The target, a lectin from the mushroom Agrocybe pediades, poses a problem of mixed chemistry. Its site is built largely from β-strands, where greasy side chains lie beside threonines, histidines and charged groups. A binder has to cover the nonpolar patches without leaving polar groups buried and unpaired.

Target sequence: MSTSPVELPLSPGNKGWIAAVVNADFHQQAFIEVLNDKRNVITSATFQGRGTRVHMENIFDNKPHWSFGPFNYNATVRVTISNSRTGDSYVNSKMVGPLIINKAAETEYPIEFISSTVISEDLQDASHDDATVTVLQYKEPSK

The starting design is a 76-residue minibinder with two helices: QQQLRLEELEDSEEVKRVDRLMVRLARRIHKEFPPYPGEGPGPFEEEEEFPEEVSDLFFELAEAADRVARRLLRRQ

Computed backbone of the complex, before any changes:
């Protein structure tokens, strides 16, 4: 029913921006990899967090977001959500998505957005592992 | 991988909020980083950190998209 990891395309020329939100008692982790057009990982980030409506933070700089690109080739953003009761050992969560929303841009604005959202699947109604990763990609139009 | 589809929520307030936030974000970025007439990368292309107001809109959009995704999942 669900897959892990989930892959999202990143179009040439687009910058990417990632944030993650948790609503979970368990510790949540989002591992984000950017792959080039030869499927090699060229950069990555790890976000962690827990609590009610909390933004995850990048474990290396504690920022609640991460930006990458643009690249001059078709890249891939690969997202793995995992969880831990204790924060010491993580197991991969089942993931659903992406949800892609690309209708918001108006032609009078020079910036077009694509939103791609991936969520952890609630294995039970009283889930302790709700996490969401949103990737925004955008490009300044040519002058 | 399994893609969530919007067709069942297209008129919902949750999707409308995502649309409004995307427009607000585009307007704000355009205001903060107007088109750069010079050659080479402009201020927006070189910026690694967005102004706080732009960053706040990114987070609002992410939270709104989460609500849409969760509602689509629960419909099943």

None of these binders has been made or assayed, so every structure and binding effect is a prediction. Each mutant is built on, and compared with, the best design so far, called the template. Changes always refer to binder residues.

We begin with Phe59Val/Ala69Leu, both in the second helix. Phe59 lies against the target's Trp17, Ala19, His55, Pro64 and His65, and Ala69 against its Leu99 and Ile119. Computed binding goes down. The binder shifts, and although Leu69 adds the target's Thr117, Val59 reaches only its His55. Valine may be too short to replace the ring.

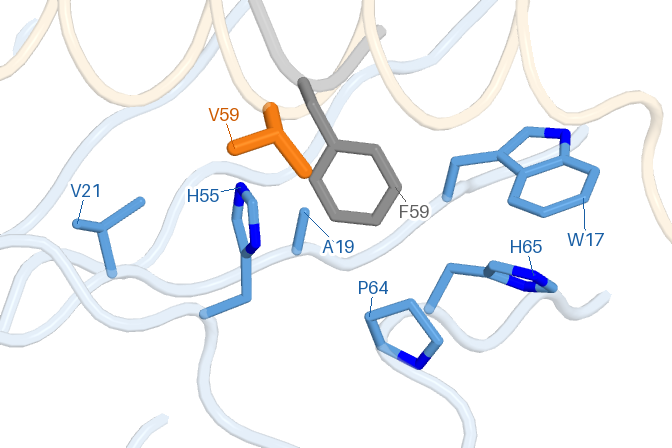
Phe59Val near the target's Trp17, His55 and His65, with the old side chain gray, the new one orange and target residues blue. In every panel, a dashed line is a polar contact in that particular model; only those that persist from model to model count as bonds in the text.

Phe59His/Glu63Tyr replaces the same ring, along with a glutamate that hydrogen-bonds to the target's His55. The result is a predicted gain, and this becomes the template. His59 hydrogen-bonds to the target's His55 and His65, while Tyr63 covers its Val21, Arg53 and His55 and bonds to the Arg53 backbone. Rings that can both pack and hydrogen-bond seem to suit this partly polar patch.

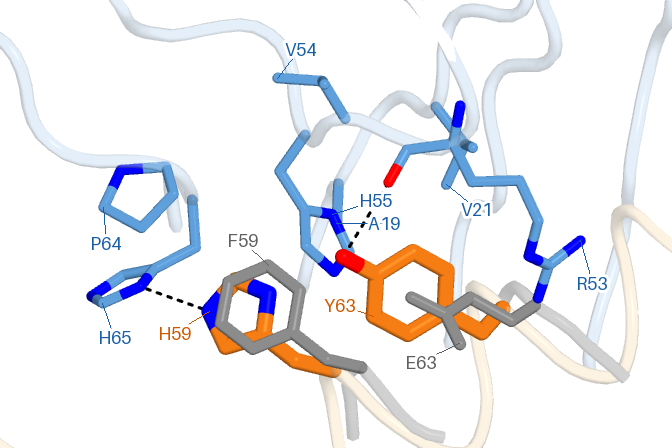
Phe59His/Glu63Tyr beside the target's Val21, Arg53, His55 and His65.

Tyr63His/Leu73Gln/Arg74Gly alters that new tyrosine, a leucine resting on the target's Val96 and Ile119, and an arginine with no lasting contact. The mutant is predicted to bind much more weakly. His63 and Gln73 keep the same neighbors, but binder His59 loses its bond to the target's His55. Placing an amide on nonpolar surface could also be costly, as could a flexible glycine just past the helix.

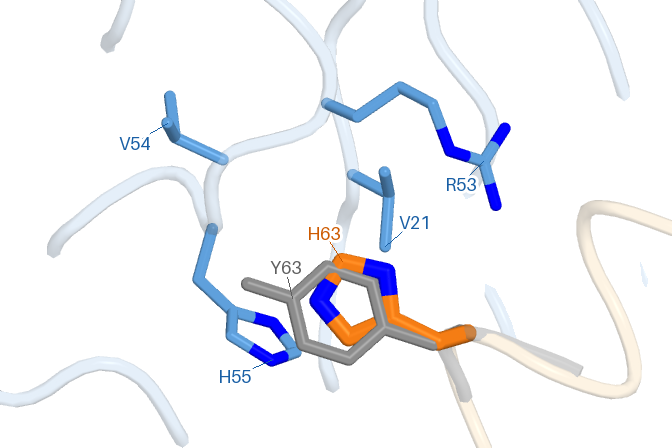
Tyr63His with the target's Val21, Arg53 and His55.

In Glu47Trp/Ala62Gln, the old residues contribute little: Glu47 grazes the target's Lys15, and Ala62 falls just short of packing on its Ala19 and Thr134. This is a predicted loss. Trp47 finds no stable partner. Gln62 hydrogen-bonds to the target's Thr134 and Ala19 backbone, but the binder moves and its Glu49 loses a salt bridge to the target's Lys63. Perhaps the new bonds cannot repay that disturbance.

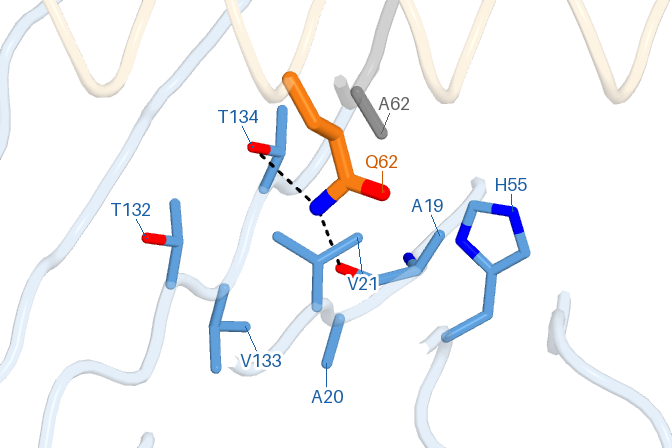
Ala62Gln near the target's Ala19 and Thr134.

Asp66Asn/Ala69Lys changes an aspartate that touches the target's Val21 and hydrogen-bonds to its Thr132, plus the alanine on its Ile119. Computed binding falls sharply. No reliable bound arrangement emerges, so there are no contacts to read. A long, charged lysine aimed at a greasy patch is a plausible cause.

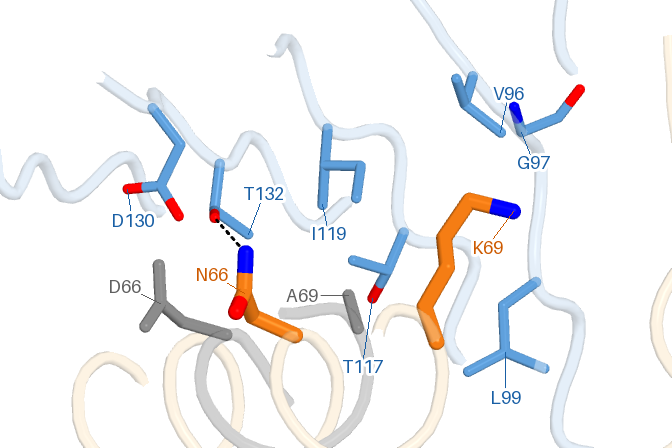
Asp66Asn/Ala69Lys with the target's Leu99, Ile119 and Thr132.

Met22Gly/His30Met/Ala62Tyr involves both helices. Met22 spans the target's Ile101, Lys103, Phe113 and Ser115, His30 touches its Tyr109, and Ala62 is barely in contact. Weaker binding is predicted. The binder docks differently, with Met30 on the target's Ile111 and Phe113 and Tyr62 over by its Asn23 and Asp130. Glycine gives up the methionine's packing, and tyrosine may be too large for the original seat.

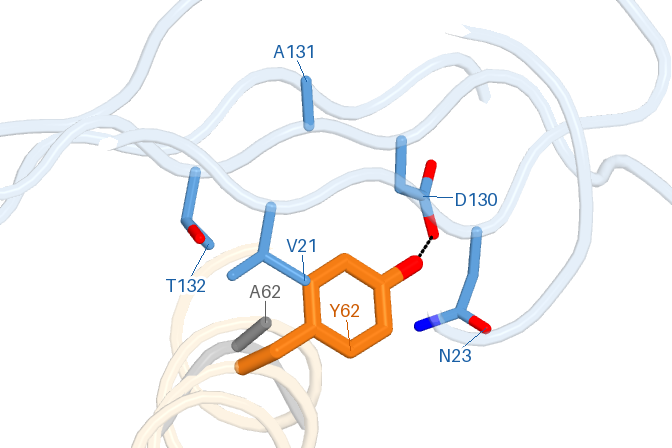
Ala62Tyr, with the old binder laid onto the new pose, near the target's Val21, Asn23 and Asp130.

Asp19Ser/His59Tyr exchanges an aspartate paired with the target's Lys103 and the histidine bonded to its His55 and His65. The predicted loss is large. Ser19 still touches the lysine but cannot form a salt bridge, and Tyr59 gains the target's Trp17 while dropping the bond to its His55. Either missing polar link could be responsible.

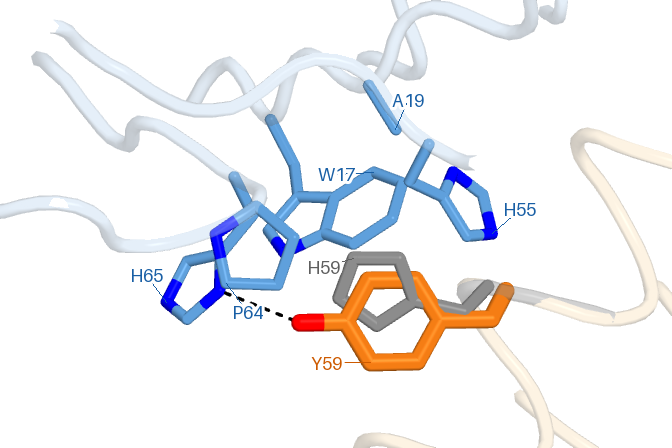
His59Tyr among the target's Trp17, His55, Pro64 and His65.

Next comes Leu4Trp/Ser55Asn. In the binder's N-terminal tail, Leu4 nestles against the target's Val96, Gly97 and Leu99 and makes a backbone hydrogen bond to its Pro98. Ser55 brushes the target's His65. Computed binding drops. Asn55 now packs on that histidine, but Trp4 retains only the target's Leu99, and the tail loses backbone bonds. The indole probably does not fit where leucine did.

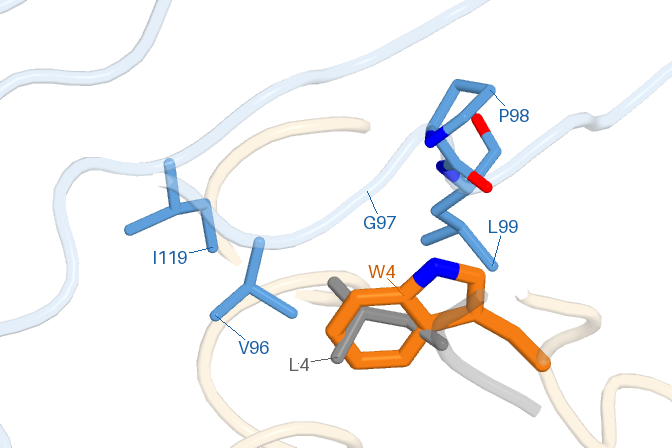
Leu4Trp beside the target's Val96, Gly97, Pro98 and Leu99.

His30Tyr/Ala62Ile returns to the histidine on the target's Tyr109 and the alanine hovering near its Ala19 and Thr134. This mutant is predicted to bind more tightly and takes over as the template. Tyr30 reaches the target's Ile111, Phe113, Lys139 and Pro141, with a hydrogen bond to the Lys139 backbone. Ile62 packs on the target's Ala19 and Thr134, apparently filling the gap with a more compact, less polar group than glutamine or tyrosine. The two changes share the credit.

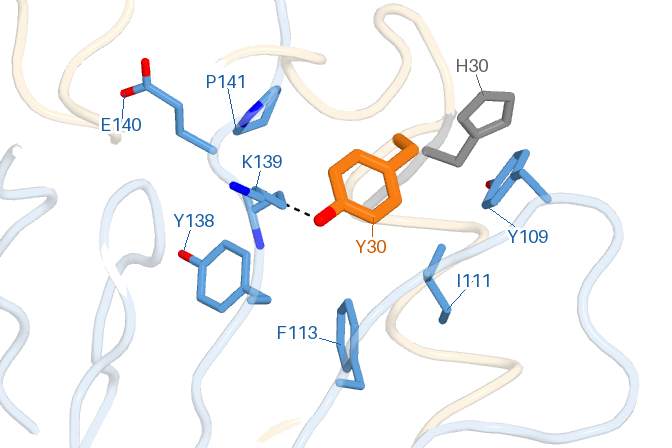
His30Tyr with the target's Tyr109, Ile111, Phe113, Lys139 and Pro141.

Pro41Trp/Leu61Glu replaces a loop proline lying on the target's Pro70, Phe71 and Asn72, and a leucine on its Leu136. Computed binding stays about level, so the template stands. In a shifted pose, Trp41 only skims the target's C-terminal tail, while Glu61 hydrogen-bonds to its Ser115. New contacts from binder Gln1 may help offset the lost packing.

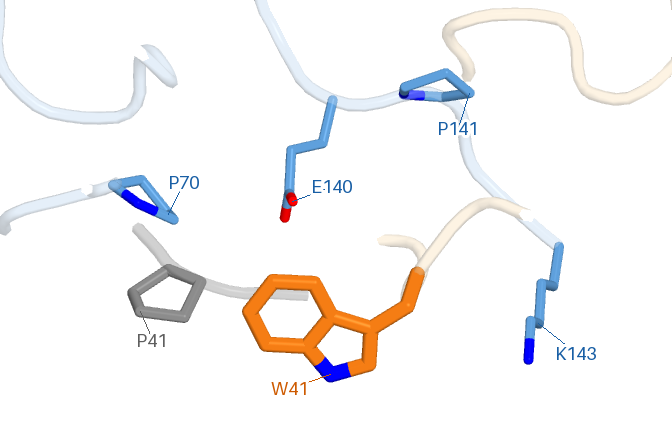
Pro41Trp, with the old binder laid onto the new pose, near the target's Pro70, Glu140 and Lys143.

Leu61His/Ala69Gly alters that leucine again, together with the alanine, which now touches the target's Thr117. Here the outcome is a predicted loss. The binder slides, His61 bonds to the target's Ser115, and Gly69 hardly touches anything. Since glutamate makes a similar swap at 61 without a net penalty, suspicion falls on glycine, which removes packing and tends to destabilize helices.

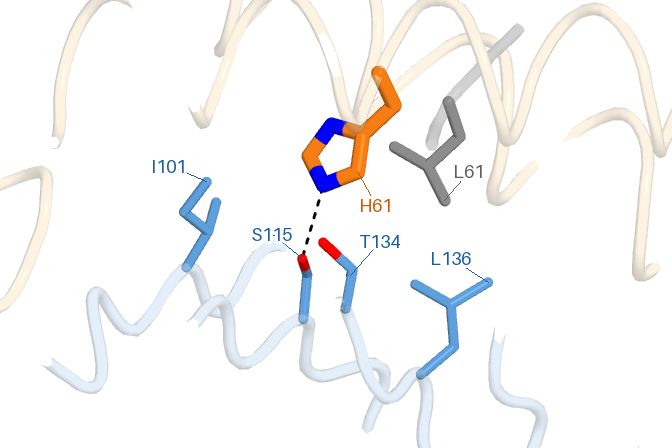
Leu61His near the target's Ser115 and Leu136.

In Gln3Tyr/Asp66Ile, Gln3 starts at the fringe of the target's Pro98 and Ile100, while Asp66 pairs with its Arg53 and hydrogen-bonds to its Thr132. Predicted binding is essentially unchanged, and neither change is kept. With the pose adjusted, Tyr3 packs on the target's Pro98 and Ile100, and Ile66 on its Ile119 and Thr132. Nonpolar contact seems to compensate for the lost polar links.

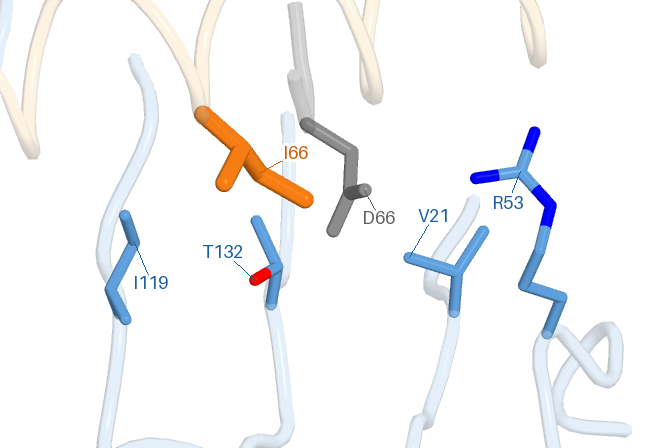
Asp66Ile with the target's Val21, Arg53, Ile119 and Thr132.

Leu4Ile/Arg70Gln changes the leucine on the target's Leu99 and an arginine that lies across its Ile119 to form a salt bridge with its Asp130. Computed binding goes down steeply. Ile4 keeps the leucine's contact, but Gln70 offers only a hydrogen bond to the target's Thr132, and the binder shifts. The missing salt bridge is the likelier cause, although isoleucine's different branching may contribute.

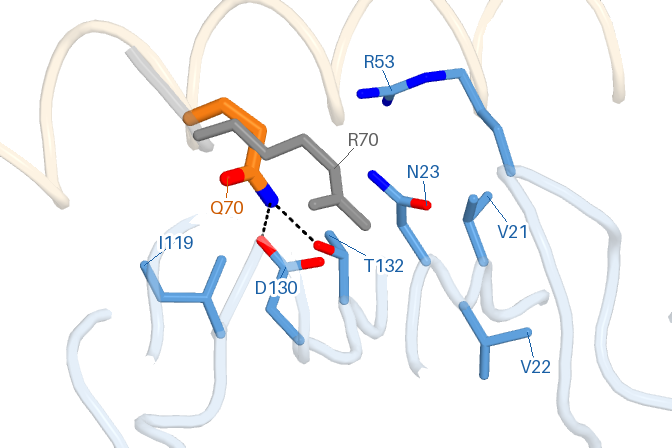
Arg70Gln near the target's Ile119, Asp130 and Thr132.

Gln2Arg/Pro41Leu takes a glutamine touching the target's Met1 and the proline on its Pro70, Phe71 and Asn72. There is no clear predicted gain or loss, and the template remains. Arg2 adds a salt bridge to the target's Glu121 and a backbone bond to its Gly97, while Leu41 nearly loses contact. These effects may cancel, or such peripheral contacts may count for little.

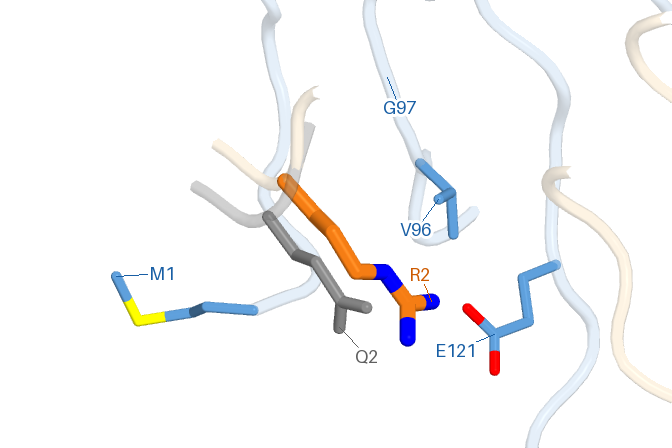
Gln2Arg with the target's Met1, Gly97 and Glu121.

With Glu39Asp/Phe58His, the old residues are a loop glutamate on the target's Pro12 and a phenylalanine against its Trp17, Ile18, Ala19 and Leu136. The mutant is predicted to bind more weakly. The pose moves and Asp39 loses touch, while His58 keeps all of the phenylalanine's partners. Those partners are nonpolar, so histidine probably pays for shedding water without gaining a hydrogen bond.

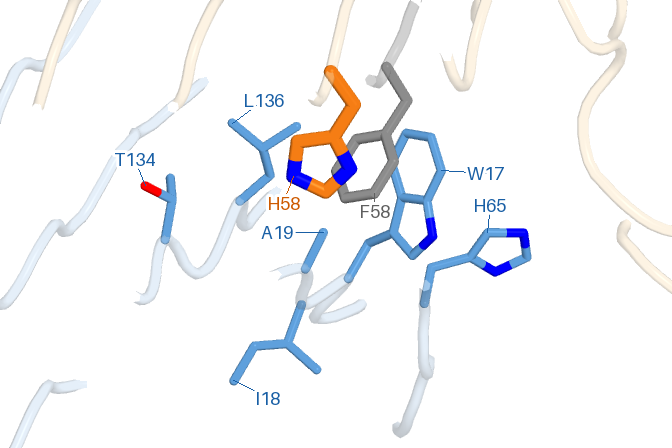
Phe58His against the target's Trp17, Ile18, Ala19 and Leu136.

Arg27Lys/Pro43Glu/Ala69Val combines an arginine barely reaching the target's Glu106, a proline with no regular contact, and the alanine on its Thr117. Computed binding goes up, making this the template. As the binder resettles, Lys27 packs on the target's Tyr109, Glu43 stays free, and Val69 meets the target's Leu99, Thr117 and Ile119. Valine plausibly fills that hollow well. However, leucine reaches the same residues in a mutant with a predicted loss, so the accompanying changes may matter as much as size.

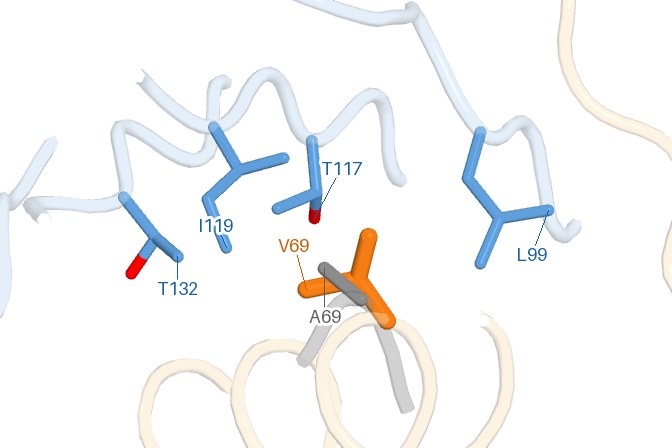
Ala69Val among the target's Leu99, Thr117 and Ile119.

Leu25Phe/Phe33Leu/Val68Asn alters a leucine on the target's Phe113, a phenylalanine skimming its C-terminal tail, and a valine on its Leu99 and Ile101. A large predicted loss follows. Phe25 adds the target's Leu136, but the binder shifts, Leu33 has no steady contact, and Asn68 pulls almost clear. Asparagine is probably a poor match for that aliphatic pair, and the larger Phe25 may also crowd the interface.

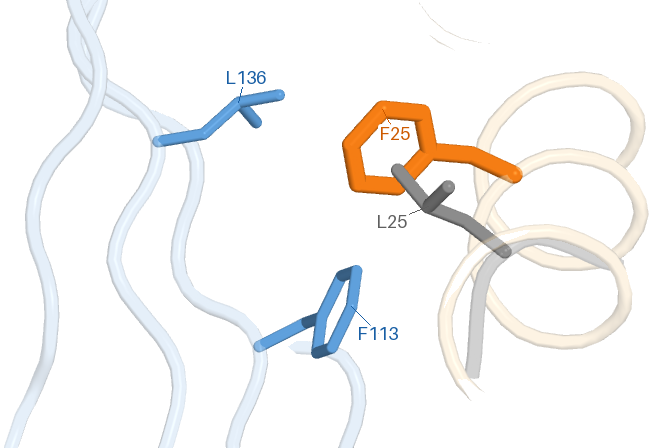
Leu25Phe beside the target's Phe113 and Leu136.

Gln2Ile/Leu4Trp changes a glutamine that now makes only glancing contact, and the leucine that sits on the target's Val96, Gly97 and Leu99 and bonds to its Pro98 backbone. Binding is predicted to be far weaker. Ile2 picks up the target's Val96, but Trp4 loses all steady contact, and the displaced binder's Leu6 comes off the target's Ile101. Again, tryptophan appears to disrupt the way the tail lies.

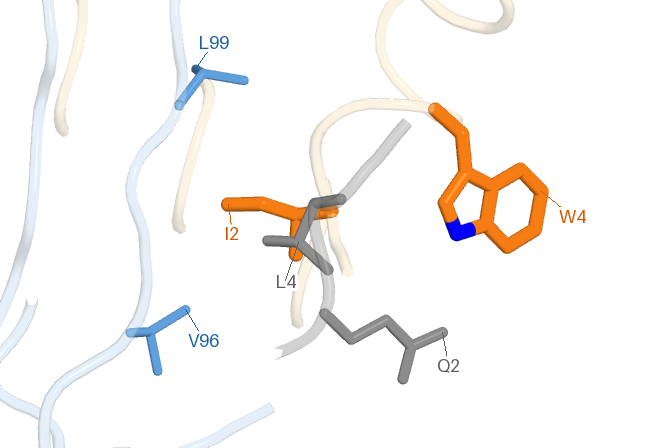
Gln2Ile/Leu4Trp, with the old binder laid onto the new pose, near the target's Val96 and Leu99.

The best design overall carries Arg27Lys/His30Tyr/Pro43Glu/Phe59His/Ala62Ile/Glu63Tyr/Ala69Val. It is predicted to bind far more tightly than the starting design, with a confidently modelled interface.

Final sequence: QQQLRLEELEDSEEVKRVDRLMVRLAKRIYKEFPPYPGEGPGEFEEEEEFPEEVSDLFHELIYAADRVVRRLLRRQ

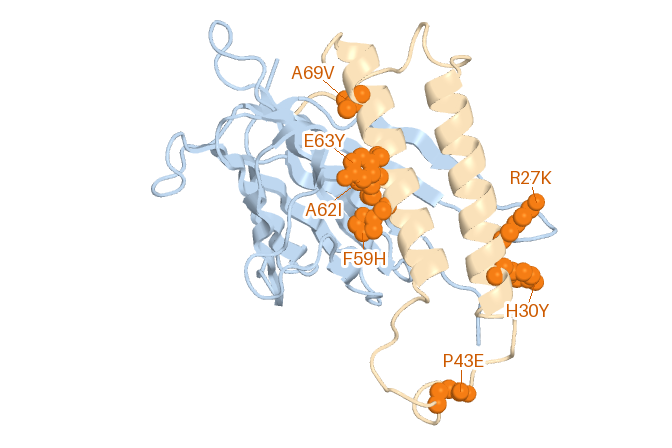
The final complex, with the target pale blue, the binder pale orange and side chains that differ from the start as orange spheres.

What does this target want? Because every mutant combines changes, lessons about single positions are inferences. The predictions favor a nonpolar core of well-matched sizes. Binder Leu4, Leu6, Val68 and Val69 cover the strip around the target's Leu99, Ile101 and Ile119. Binder Met22, Leu25 and Ile29 gather on the target's Phe113, while Phe58 and Ile62 cover its Trp17 and Leu136.

Around that core, the predictions favor polar rings and paired charges: binder His59 and Tyr63 by the target's His65 and His55, Tyr30 by its Tyr109 and Pro141, and Arg70 opposite its Asp130. Binder positions 41, 61 and 66 look more tolerant.

They argue against tryptophan at binder position 4, tyrosine or glutamine at 62, glycine at 22 or 69, and polar or charged groups at 58, 68 and 69, which face greasy surface. A new contact is not enough by itself, because a side chain that gains one often comes with a shift that costs the binder others.